Nanobody design against a DUF6907 domain-containing protein

The target is a DUF6907 domain-containing protein from Nocardia tengchongensis.

Target sequence: MTAVLPCPSFCEGHDDFDWVGPDEPVLHVGPALAVTISGSAASWSAEVIVQLNALDAIGRDRKVYIELVVGRSFAEMSPAQADQVARHLLAGAELLDTCASRTGAHPPRAAADAGRLSGPGTARARTRWTVAVDGPVARAVVTVKVLVPQARSNNGAALVLGVPGRVAGLEMIELTSTEARHLADRLSHCCAPNNHT

Starting nanobody, numbered sequentially along the chain: QVQLQESGGGLVQAGGSLRLSCAAAGRGYIIRSMGWFRQAPGKEREFVGTMYFAFSSTYYADSVKGRFIISRDNAKNTVYLQMNSLKPEDTAVYYCAAIATGLRSTVTYYYWGQGTQVTVSS

In silico complex, binder last:
Amino acid sequence: MTAVLPCPSFCEGHDDFDWVGPDEPVLHVGPALAVTISGSAASWSAEVIVQLNALDAIGRDRKVYIELVVGRSFAEMSPAQADQVARHLLAGAELLDTCASRTGAHPPRAAADAGRLSGPGTARARTRWTVAVDGPVARAVVTVKVLVPQARSNNGAALVLGVPGRVAGLEMIELTSTEARHLADRLSHCCAPNNHT
Amino acid sequence: QVQLQESGGGLVQAGGSLRLSCAAAGRGYIIRSMGWFRQAPGKEREFVGTMYFAFSSTYYADSVKGRFIISRDNAKNTVYLQMNSLKPEDTAVYYCAAIATGLRSTVTYYYWGQGTQVTVSS
Repeated sequence: MTAVLPCPSFCEGHDDFDWVGPDEPVLHVGPALAVTISGSAASWSAEVIVQLNALDAIGRDRKVYIELVVGRSFAEMSPAQADQVARHLLAGAELLDTCASRTGAHPPRAAADAGRLSGPGTARARTRWTVAVDGPVARAVVTVKVLVPQARSNNGAALVLGVPGRVAGLEMIELTSTEARHLADRLSHCCAPNNHT
Repeated sequence: QVQLQESGGGLVQAGGSLRLSCAAAGRGYIIRSMGWFRQAPGKEREFVGTMYFAFSSTYYADSVKGRFIISRDNAKNTVYLQMNSLKPEDTAVYYCAAIATGLRSTVTYYYWGQGTQVTVSS
């Protein structure tokens, strides 16, 4: 019942057991699941990494968390927080597709800046979502935003993911709807309870 | 390459307090935790406590729980060990240790400081 807990099913690496004492936690690290982001320009690319982790300690519940990494920026999330981000990415992808399928269809600029459109008895066209997370600074957030081009612009709408940065603030990365859906899939996979055992 | 530098060790009377510091430098890695181990003469190295930066989760050995507190300076890459109600059996060389991973890797690396002596006189 004591001493060594079995690895969670996702574990691909963990601390050296030879010196781990009974009170020291064990960090289990899962696979680094990547989504390659090329952005709208296609002249530049980056990777967004999703990684499932667990901390085990004797006498304490296993703490499962998901790390989202973009460059040197990162967010550390509970499964519930990661699920919220996944749901927001899906909502953003849907909105982006809707904007792309309609000529001249744009949410009002003020509402986009406020993060959603208001209206009694209607489905609200929310354009901005935030999730409080852990990160390199206090009060870190992950943001998902759909930016609507200004009137008279030929540019389409854009979906932007913000990940907490260190001294540079949020790391902002533009996603296509396909890329956002892939990232949401990676996050949802990590949130599935069967992957935590 | 993560480099760790401890400071703050010394001689103190039983019942007294000391604060150790550990500063980390390095690039190309994500530091996951910083913490402390100790080794008394003739004994094996013993876990003292650590802070995992995810959710600022702290973990302590039973022998120091309630007396030692790990904290972090959010503006600096520095972790502190506040040691209160010190006992002669706390006498040891205290080592800072860090767990880090590469930016795209499942491989964990351990880094150790050079150690700082803490002596608690009766």

All structures and outcomes here are computed predictions, and none has been confirmed by experiment.

1. T108F, in CDR3, is predicted to stabilize the complex greatly. The binder's Thr108 only grazes target His14 and Val29, whereas the phenylalanine ring lies against both and also reaches Gly13, Asp15 and Leu27. It probably fills a partly hydrophobic space that threonine leaves open. Binder Phe37 and Phe47 also gain contacts along the target's Phe17 to Val20 stretch. This variant becomes the working design.

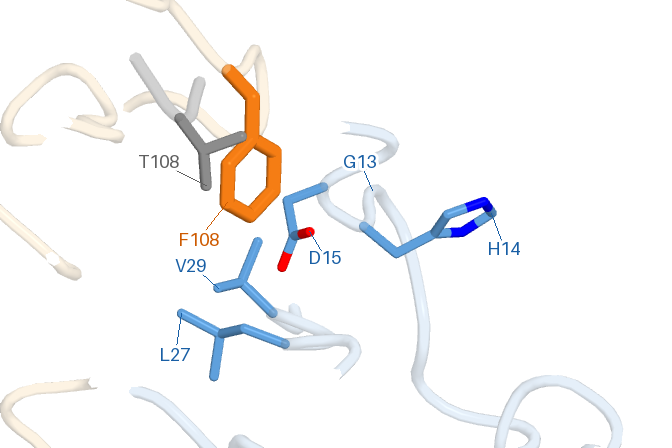
T108F, with the old side chain in gray, the new one in orange, and target Gly13, His14, Asp15, Leu27 and Val29 in blue. Dashes in these pictures mark polar contacts in a single prediction; only those that persist from model to model count as bonds in the text.

2. F108W weakens predicted binding. Tryptophan touches the same target residues as phenylalanine and adds a hydrogen bond to the backbone of target His14, so its own contacts do not explain the loss. The larger ring may shift the binder, whose Tyr59 and Ala97 lose contact with target Arg60 and Phe17, respectively. The working design keeps Phe108.

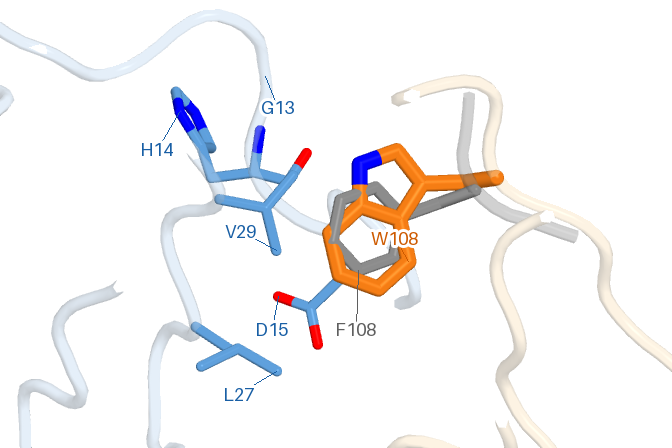
F108W beside target Gly13, His14, Asp15, Leu27 and Val29.

3. The variant with Y52M and Y59R in CDR2 and Y110W in CDR3 underperforms in silico. Methionine lacks the hydrogen bonds of binder Tyr52 to target Asp15, Trp19 and the Pro25 backbone, and tryptophan lacks those of binder Tyr110 to target Asp16. The new arginine trades packing against target Pro25, Ala57 and Arg60 for a salt bridge with Glu24. The effects cannot be separated, and no mutation is kept.

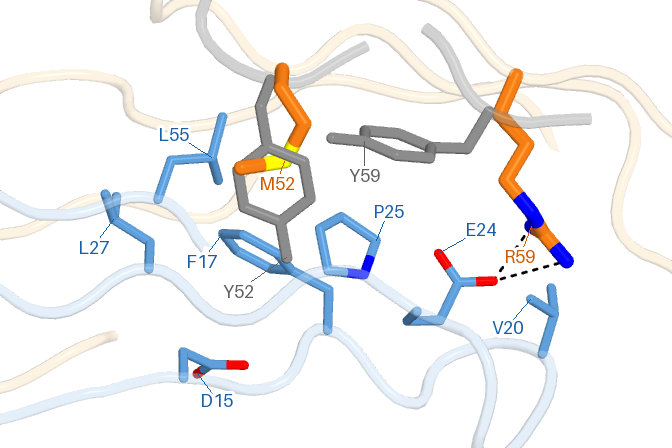
Y52M and Y59R near target Asp15, Phe17, Glu24 and Pro25.

4. R32H in CDR1, with I99A and Y110A in CDR3, greatly reduces predicted binding. The variant cannot be placed reliably on the target, so its contacts are unknown. In the working design, Arg32 forms a salt bridge with target Glu67 and a hydrogen bond with Gln51, while binder Ile99 and Tyr110 cover the target's Asp15 to Trp19 stretch. A mostly neutral histidine and small alanines are unlikely to replace these interactions, and the variant is dropped.

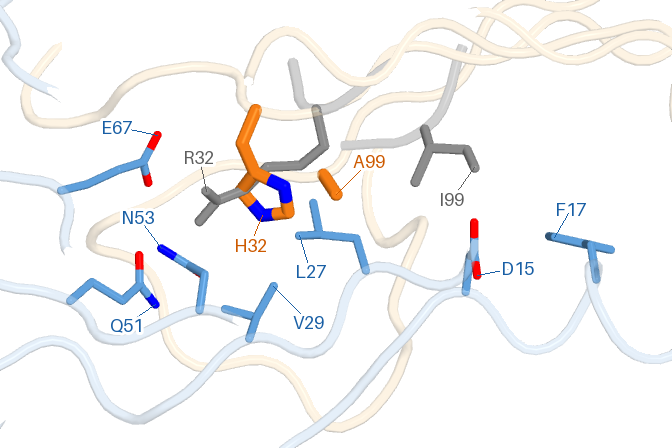
R32H and I99A with target Asp15, Phe17, Leu27, Gln51 and Glu67.

5. Y59I, in CDR2, leaves predicted binding essentially unchanged. Isoleucine stays against target Pro25 and touches Ile58 in place of Ala57 and Arg60, which suggests that an aromatic ring is not essential here. The working design retains Tyr59.

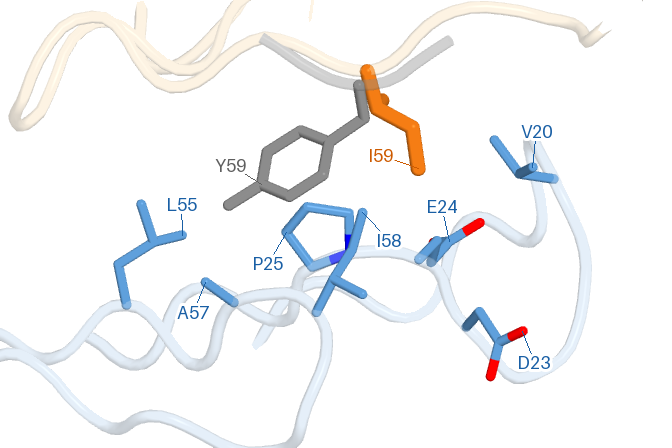
Y59I next to target Pro25, Ala57 and Ile58.

6. R32I, S57Y and A97I, one in each CDR, are together predicted to destabilize the complex severely. Binder Ile32 still touches target Leu27 but cannot reproduce the arginine's bonds to Gln51 and Glu67. Binder Tyr57 packs more fully against target Leu55 and Arg60, and binder Ile97 keeps the alanine's partners. The lost polar bonds are a plausible cause, though the added bulk may also matter. The variant is discarded.

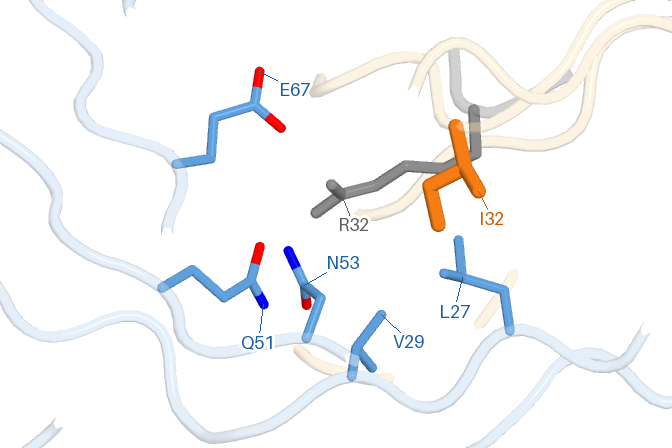
R32I facing target Leu27, Gln51, Asn53 and Glu67.

7. With F108L in CDR3, predicted binding is weaker. Leucine keeps contact with target Gly13, His14 and Asp15 but no longer reaches the hydrophobic Leu27 and Val29. Phenylalanine, which stays, appears to match this site in size and shape better than threonine, leucine or tryptophan.

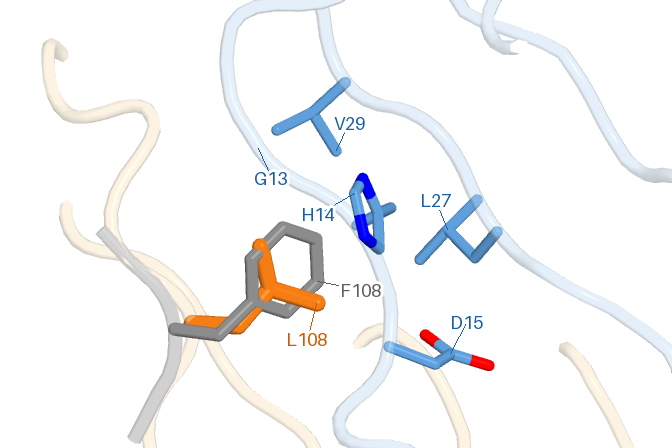
F108L among target Gly13, His14, Asp15, Leu27 and Val29.

8. R32S and G35A in CDR1, combined with R104Q in CDR3, make predicted binding much weaker. No dependable model of the complex emerges. Neutral serine and glutamine cannot form the salt bridges that binder Arg32 and Arg104 make with target Glu67 and Glu47, and alanine adds a methyl group close to target Trp19. Any of these changes could contribute, and none is carried forward.

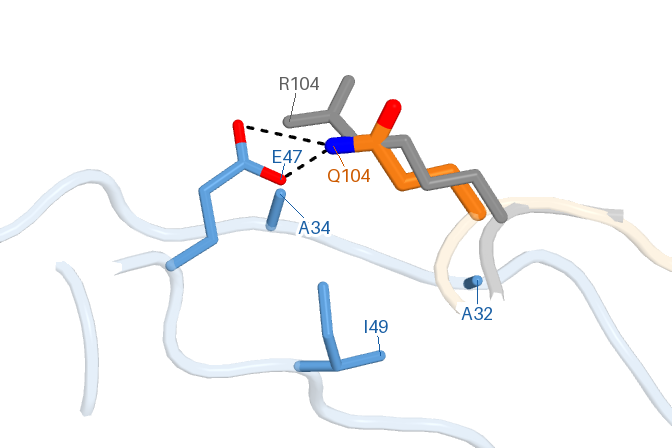
R104Q near target Ala32, Ala34, Glu47 and Ile49.

9. Y52F, in CDR2, reduces predicted binding. The ring still rests on target Pro25, Leu27 and Leu55, but without the hydroxyl it loses the hydrogen bonds to Asp15, Trp19 and the Pro25 backbone. It gains no contact in return, which may account for the result. Tyrosine is retained.

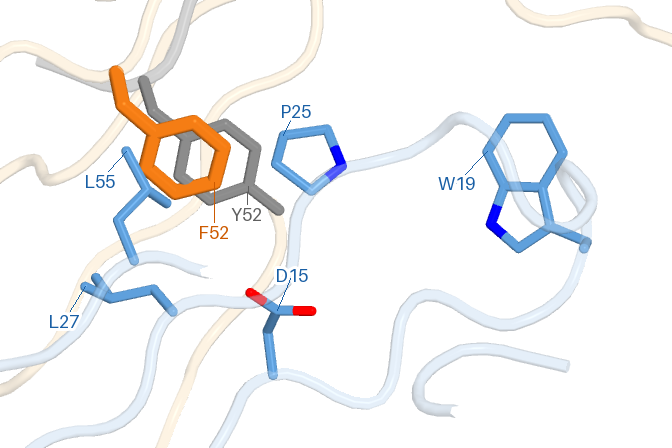
Y52F with target Asp15, Trp19, Pro25, Leu27 and Leu55.

10. After I99V in CDR3, predicted binding is about the same. The shorter valine loses target Asp15 but stays against Phe17 and Trp19, so a smaller hydrophobic side chain seems sufficient beside these rings. The working design keeps Ile99.

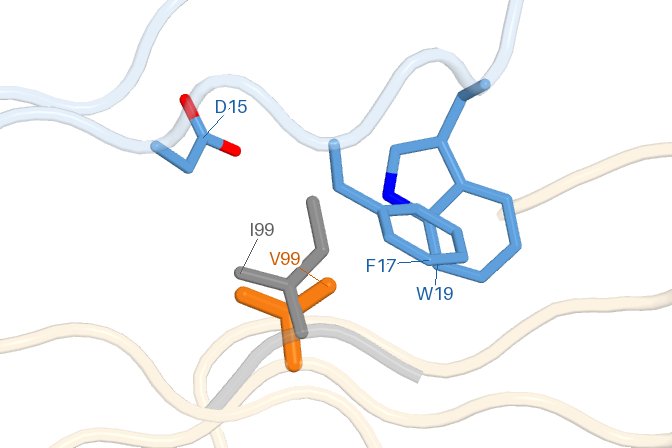
I99V beside target Asp15, Phe17 and Trp19.

11. Y52L and Y59M in CDR2, together with R104Y in CDR3, are predicted to destabilize the complex. Leucine gives up the hydrogen bonds of binder Tyr52 and lies against target Phe17, Pro25 and Leu55, while methionine touches target Val20 and Pro25. Binder Tyr104 reaches target Ile49 but replaces the salt bridge to Glu47 with a hydrogen bond. The binder's Phe37, Phe47 and Thr50 also lose packing around target Phe17 and Trp19. No single cause can be assigned, and the variant is set aside.

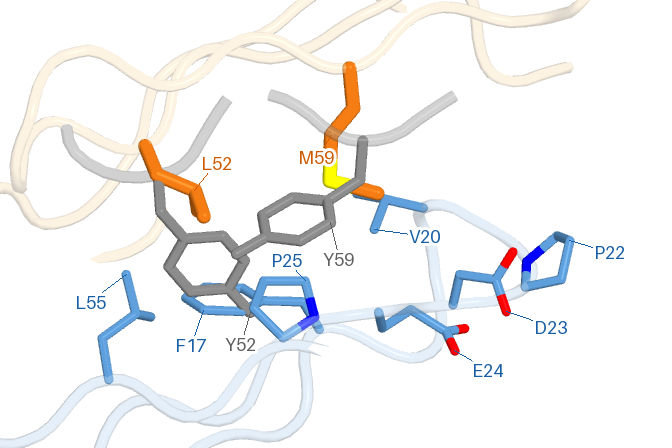
Y52L and Y59M near target Phe17, Val20, Pro25 and Leu55.

12. G35S, in CDR1, underperforms in silico. Glycine just brushes target Trp19, and serine makes no lasting target contact. Binder Phe37 loses target Phe17, and binder Phe47 and Thr50 lose target Trp19, which now meets binder Trp112. Even a small side chain here may disturb how the target's aromatic rings settle on the nanobody, so glycine stays.

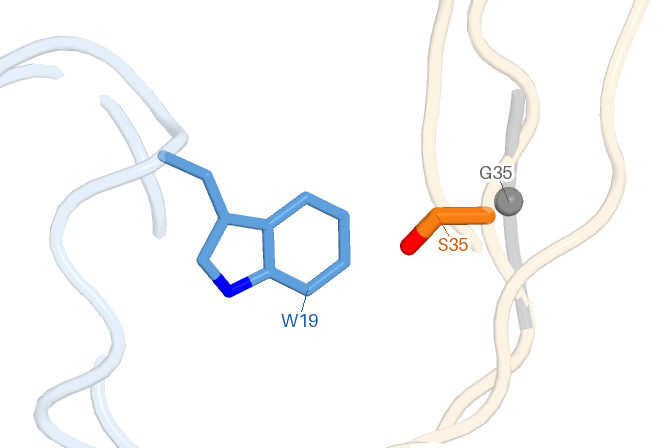
G35S and target Trp19.

13. Y52L on its own leaves predicted binding roughly unchanged and is not adopted. Leucine loses the tyrosine's hydrogen bonds, as phenylalanine does, but picks up target Phe17, while binder Tyr110 gains a hydrogen bond to target Asp15 and contact with Trp19. These gains may offset the loss. The decline in variant 11 therefore probably involves Y59M, R104Y or the combination of mutations.

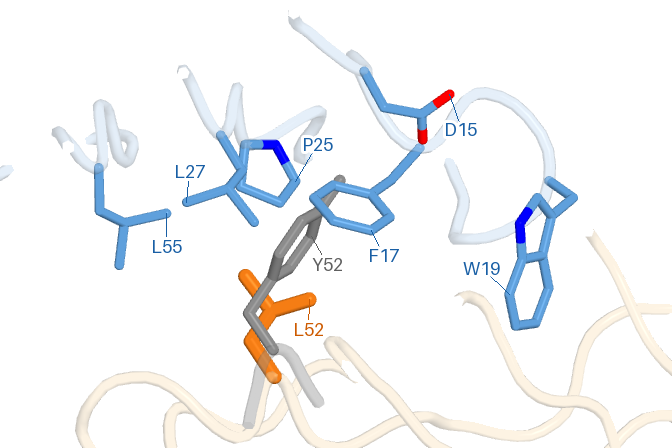
Y52L among target Asp15, Phe17, Trp19 and Pro25.

14. F55L and Y59G in CDR2, plus I99K in CDR3, give weaker predicted binding. The new leucine keeps target Lys63 but loses Tyr65, and glycine removes the packing of binder Tyr59 against target Pro25, Ala57 and Arg60. Binder Lys99 forms salt bridges with target Asp15 and Glu24 but gives up Phe17. The lost packing may outweigh the new charge pairs, and the variant is not kept.

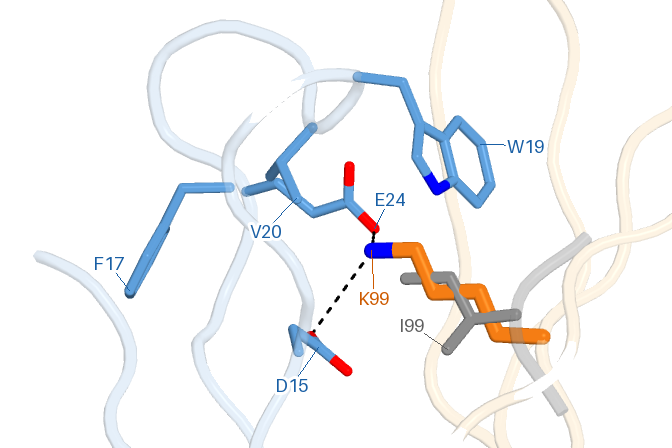
I99K with target Asp15, Phe17, Trp19 and Glu24.

15. The variant with I30R in CDR1 and Y52K and F55Y in CDR2 outperforms the working design in silico. Binder Ile30 has no stable target contact, whereas arginine forms a salt bridge with target Glu67, hydrogen bonds to Gln51 and touches Val69. Binder Lys52 gives up the tyrosine's ring packing but keeps the hydrogen bond to the target's Pro25 backbone and pairs with Asp15 and Glu24. Binder Tyr55 retains target Lys63 and Tyr65, adding contact with Asp134 and a backbone hydrogen bond to Glu76. A better charge match to this acidic surface is a likely reason, although no mutation is tested alone. All three enter the working design.

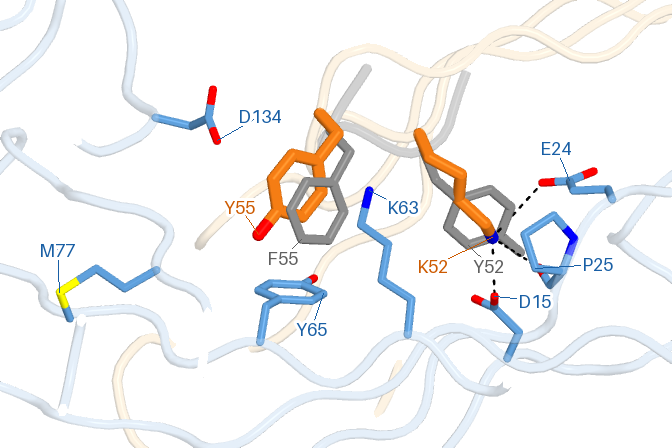
Y52K and F55Y near target Asp15, Glu24, Pro25, Lys63, Tyr65 and Asp134.

16. S105Y, T106A and Y110W, all in CDR3, sharply reduce predicted binding. Binder Ser105 lightly touches target Gln51, while tyrosine finds no steady partner. Alanine keeps the threonine's contact with target Glu12 but loses Val29. Tryptophan lies against target Phe17 and Trp19 without the hydrogen bond that binder Tyr110 makes to the target's Asp16 backbone. Binder Arg32 and Lys52 also lose hydrogen bonds, so the disturbance may spread beyond CDR3. The variant is dropped.

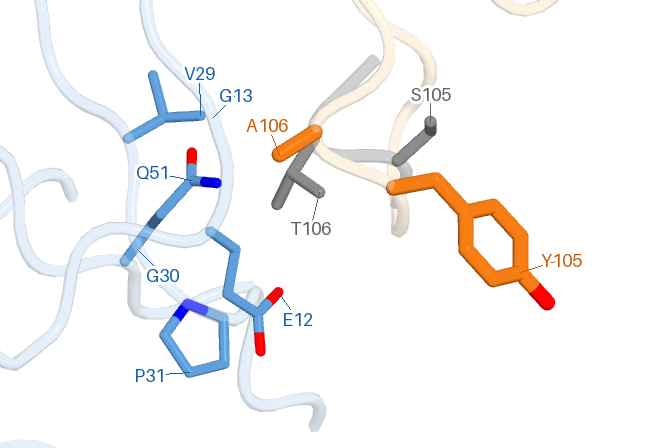
T106A and S105Y beside target Glu12, Val29 and Gln51.

17. Y59W in CDR2, with A97W and L103Y in CDR3, is predicted to destabilize the complex. Binder Trp59 keeps target Pro25 and exchanges Glu24 for Asp23. Where binder Leu103 hardly reaches the target, tyrosine packs against target Ile49, Val69 and Gly71 and hydrogen bonds to the Gly71 backbone. Binder Trp97, however, loses the alanine's contact with target Trp19 and may be too bulky, though its effect is not isolated. None of the mutations is kept.

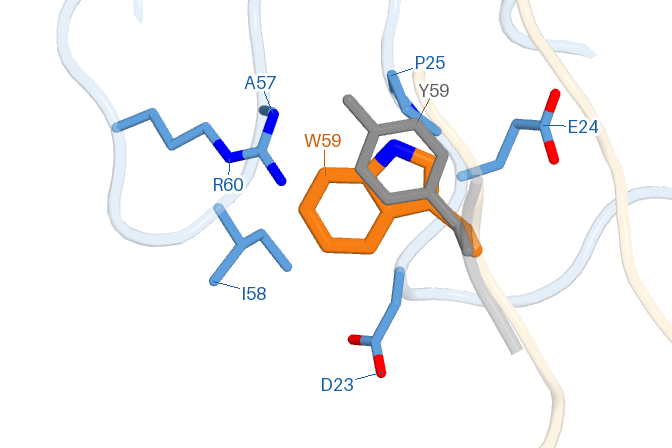
Y59W next to target Asp23, Glu24 and Pro25.

The best design overall is variant 15, which carries I30R, Y52K, F55Y and T108F. Its predicted binding is much stronger than that of the starting nanobody, and its interface is modelled with moderate confidence.

Final sequence: QVQLQESGGGLVQAGGSLRLSCAAAGRGYRIRSMGWFRQAPGKEREFVGTMKFAYSSTYYADSVKGRFIISRDNAKNTVYLQMNSLKPEDTAVYYCAAIATGLRSTVFYYYWGQGTQVTVSS

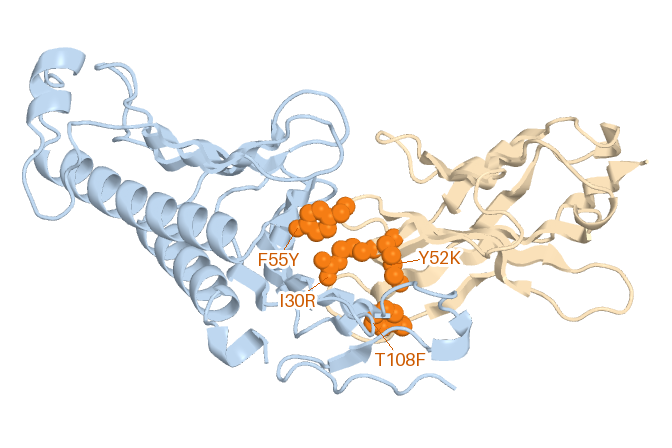
The whole final complex, with the target in pale blue, the binder in pale orange and the side chains that differ from the start as orange spheres.

The predictions most clearly favor phenylalanine at binder position 108, spanning the target from Gly13 and His14 to Leu27 and Val29. They also favor designs that set positive side chains against the target's acidic ones: binder Arg30 and Arg32 at target Glu67, binder Lys52 at target Asp15 and Glu24, and binder Arg104 at target Glu47. The favored design further has an aromatic ring at position 55 against target Tyr65, threonine at 106 against target Val29, and tyrosine at 110 bonded to the target's Asp16 backbone. Support for these charged and neighboring residues comes only from combined mutations.

Some binder positions tolerate aliphatic replacements, with leucine at 52, isoleucine at 59 and valine at 99 each making little difference in the design where they are tried. The predictions argue against threonine, leucine or tryptophan at 108, phenylalanine at 52, and serine in place of Gly35 beside target Trp19. Replacing binder Arg32 also looks best avoided, since every variant lacking it has much weaker predicted binding.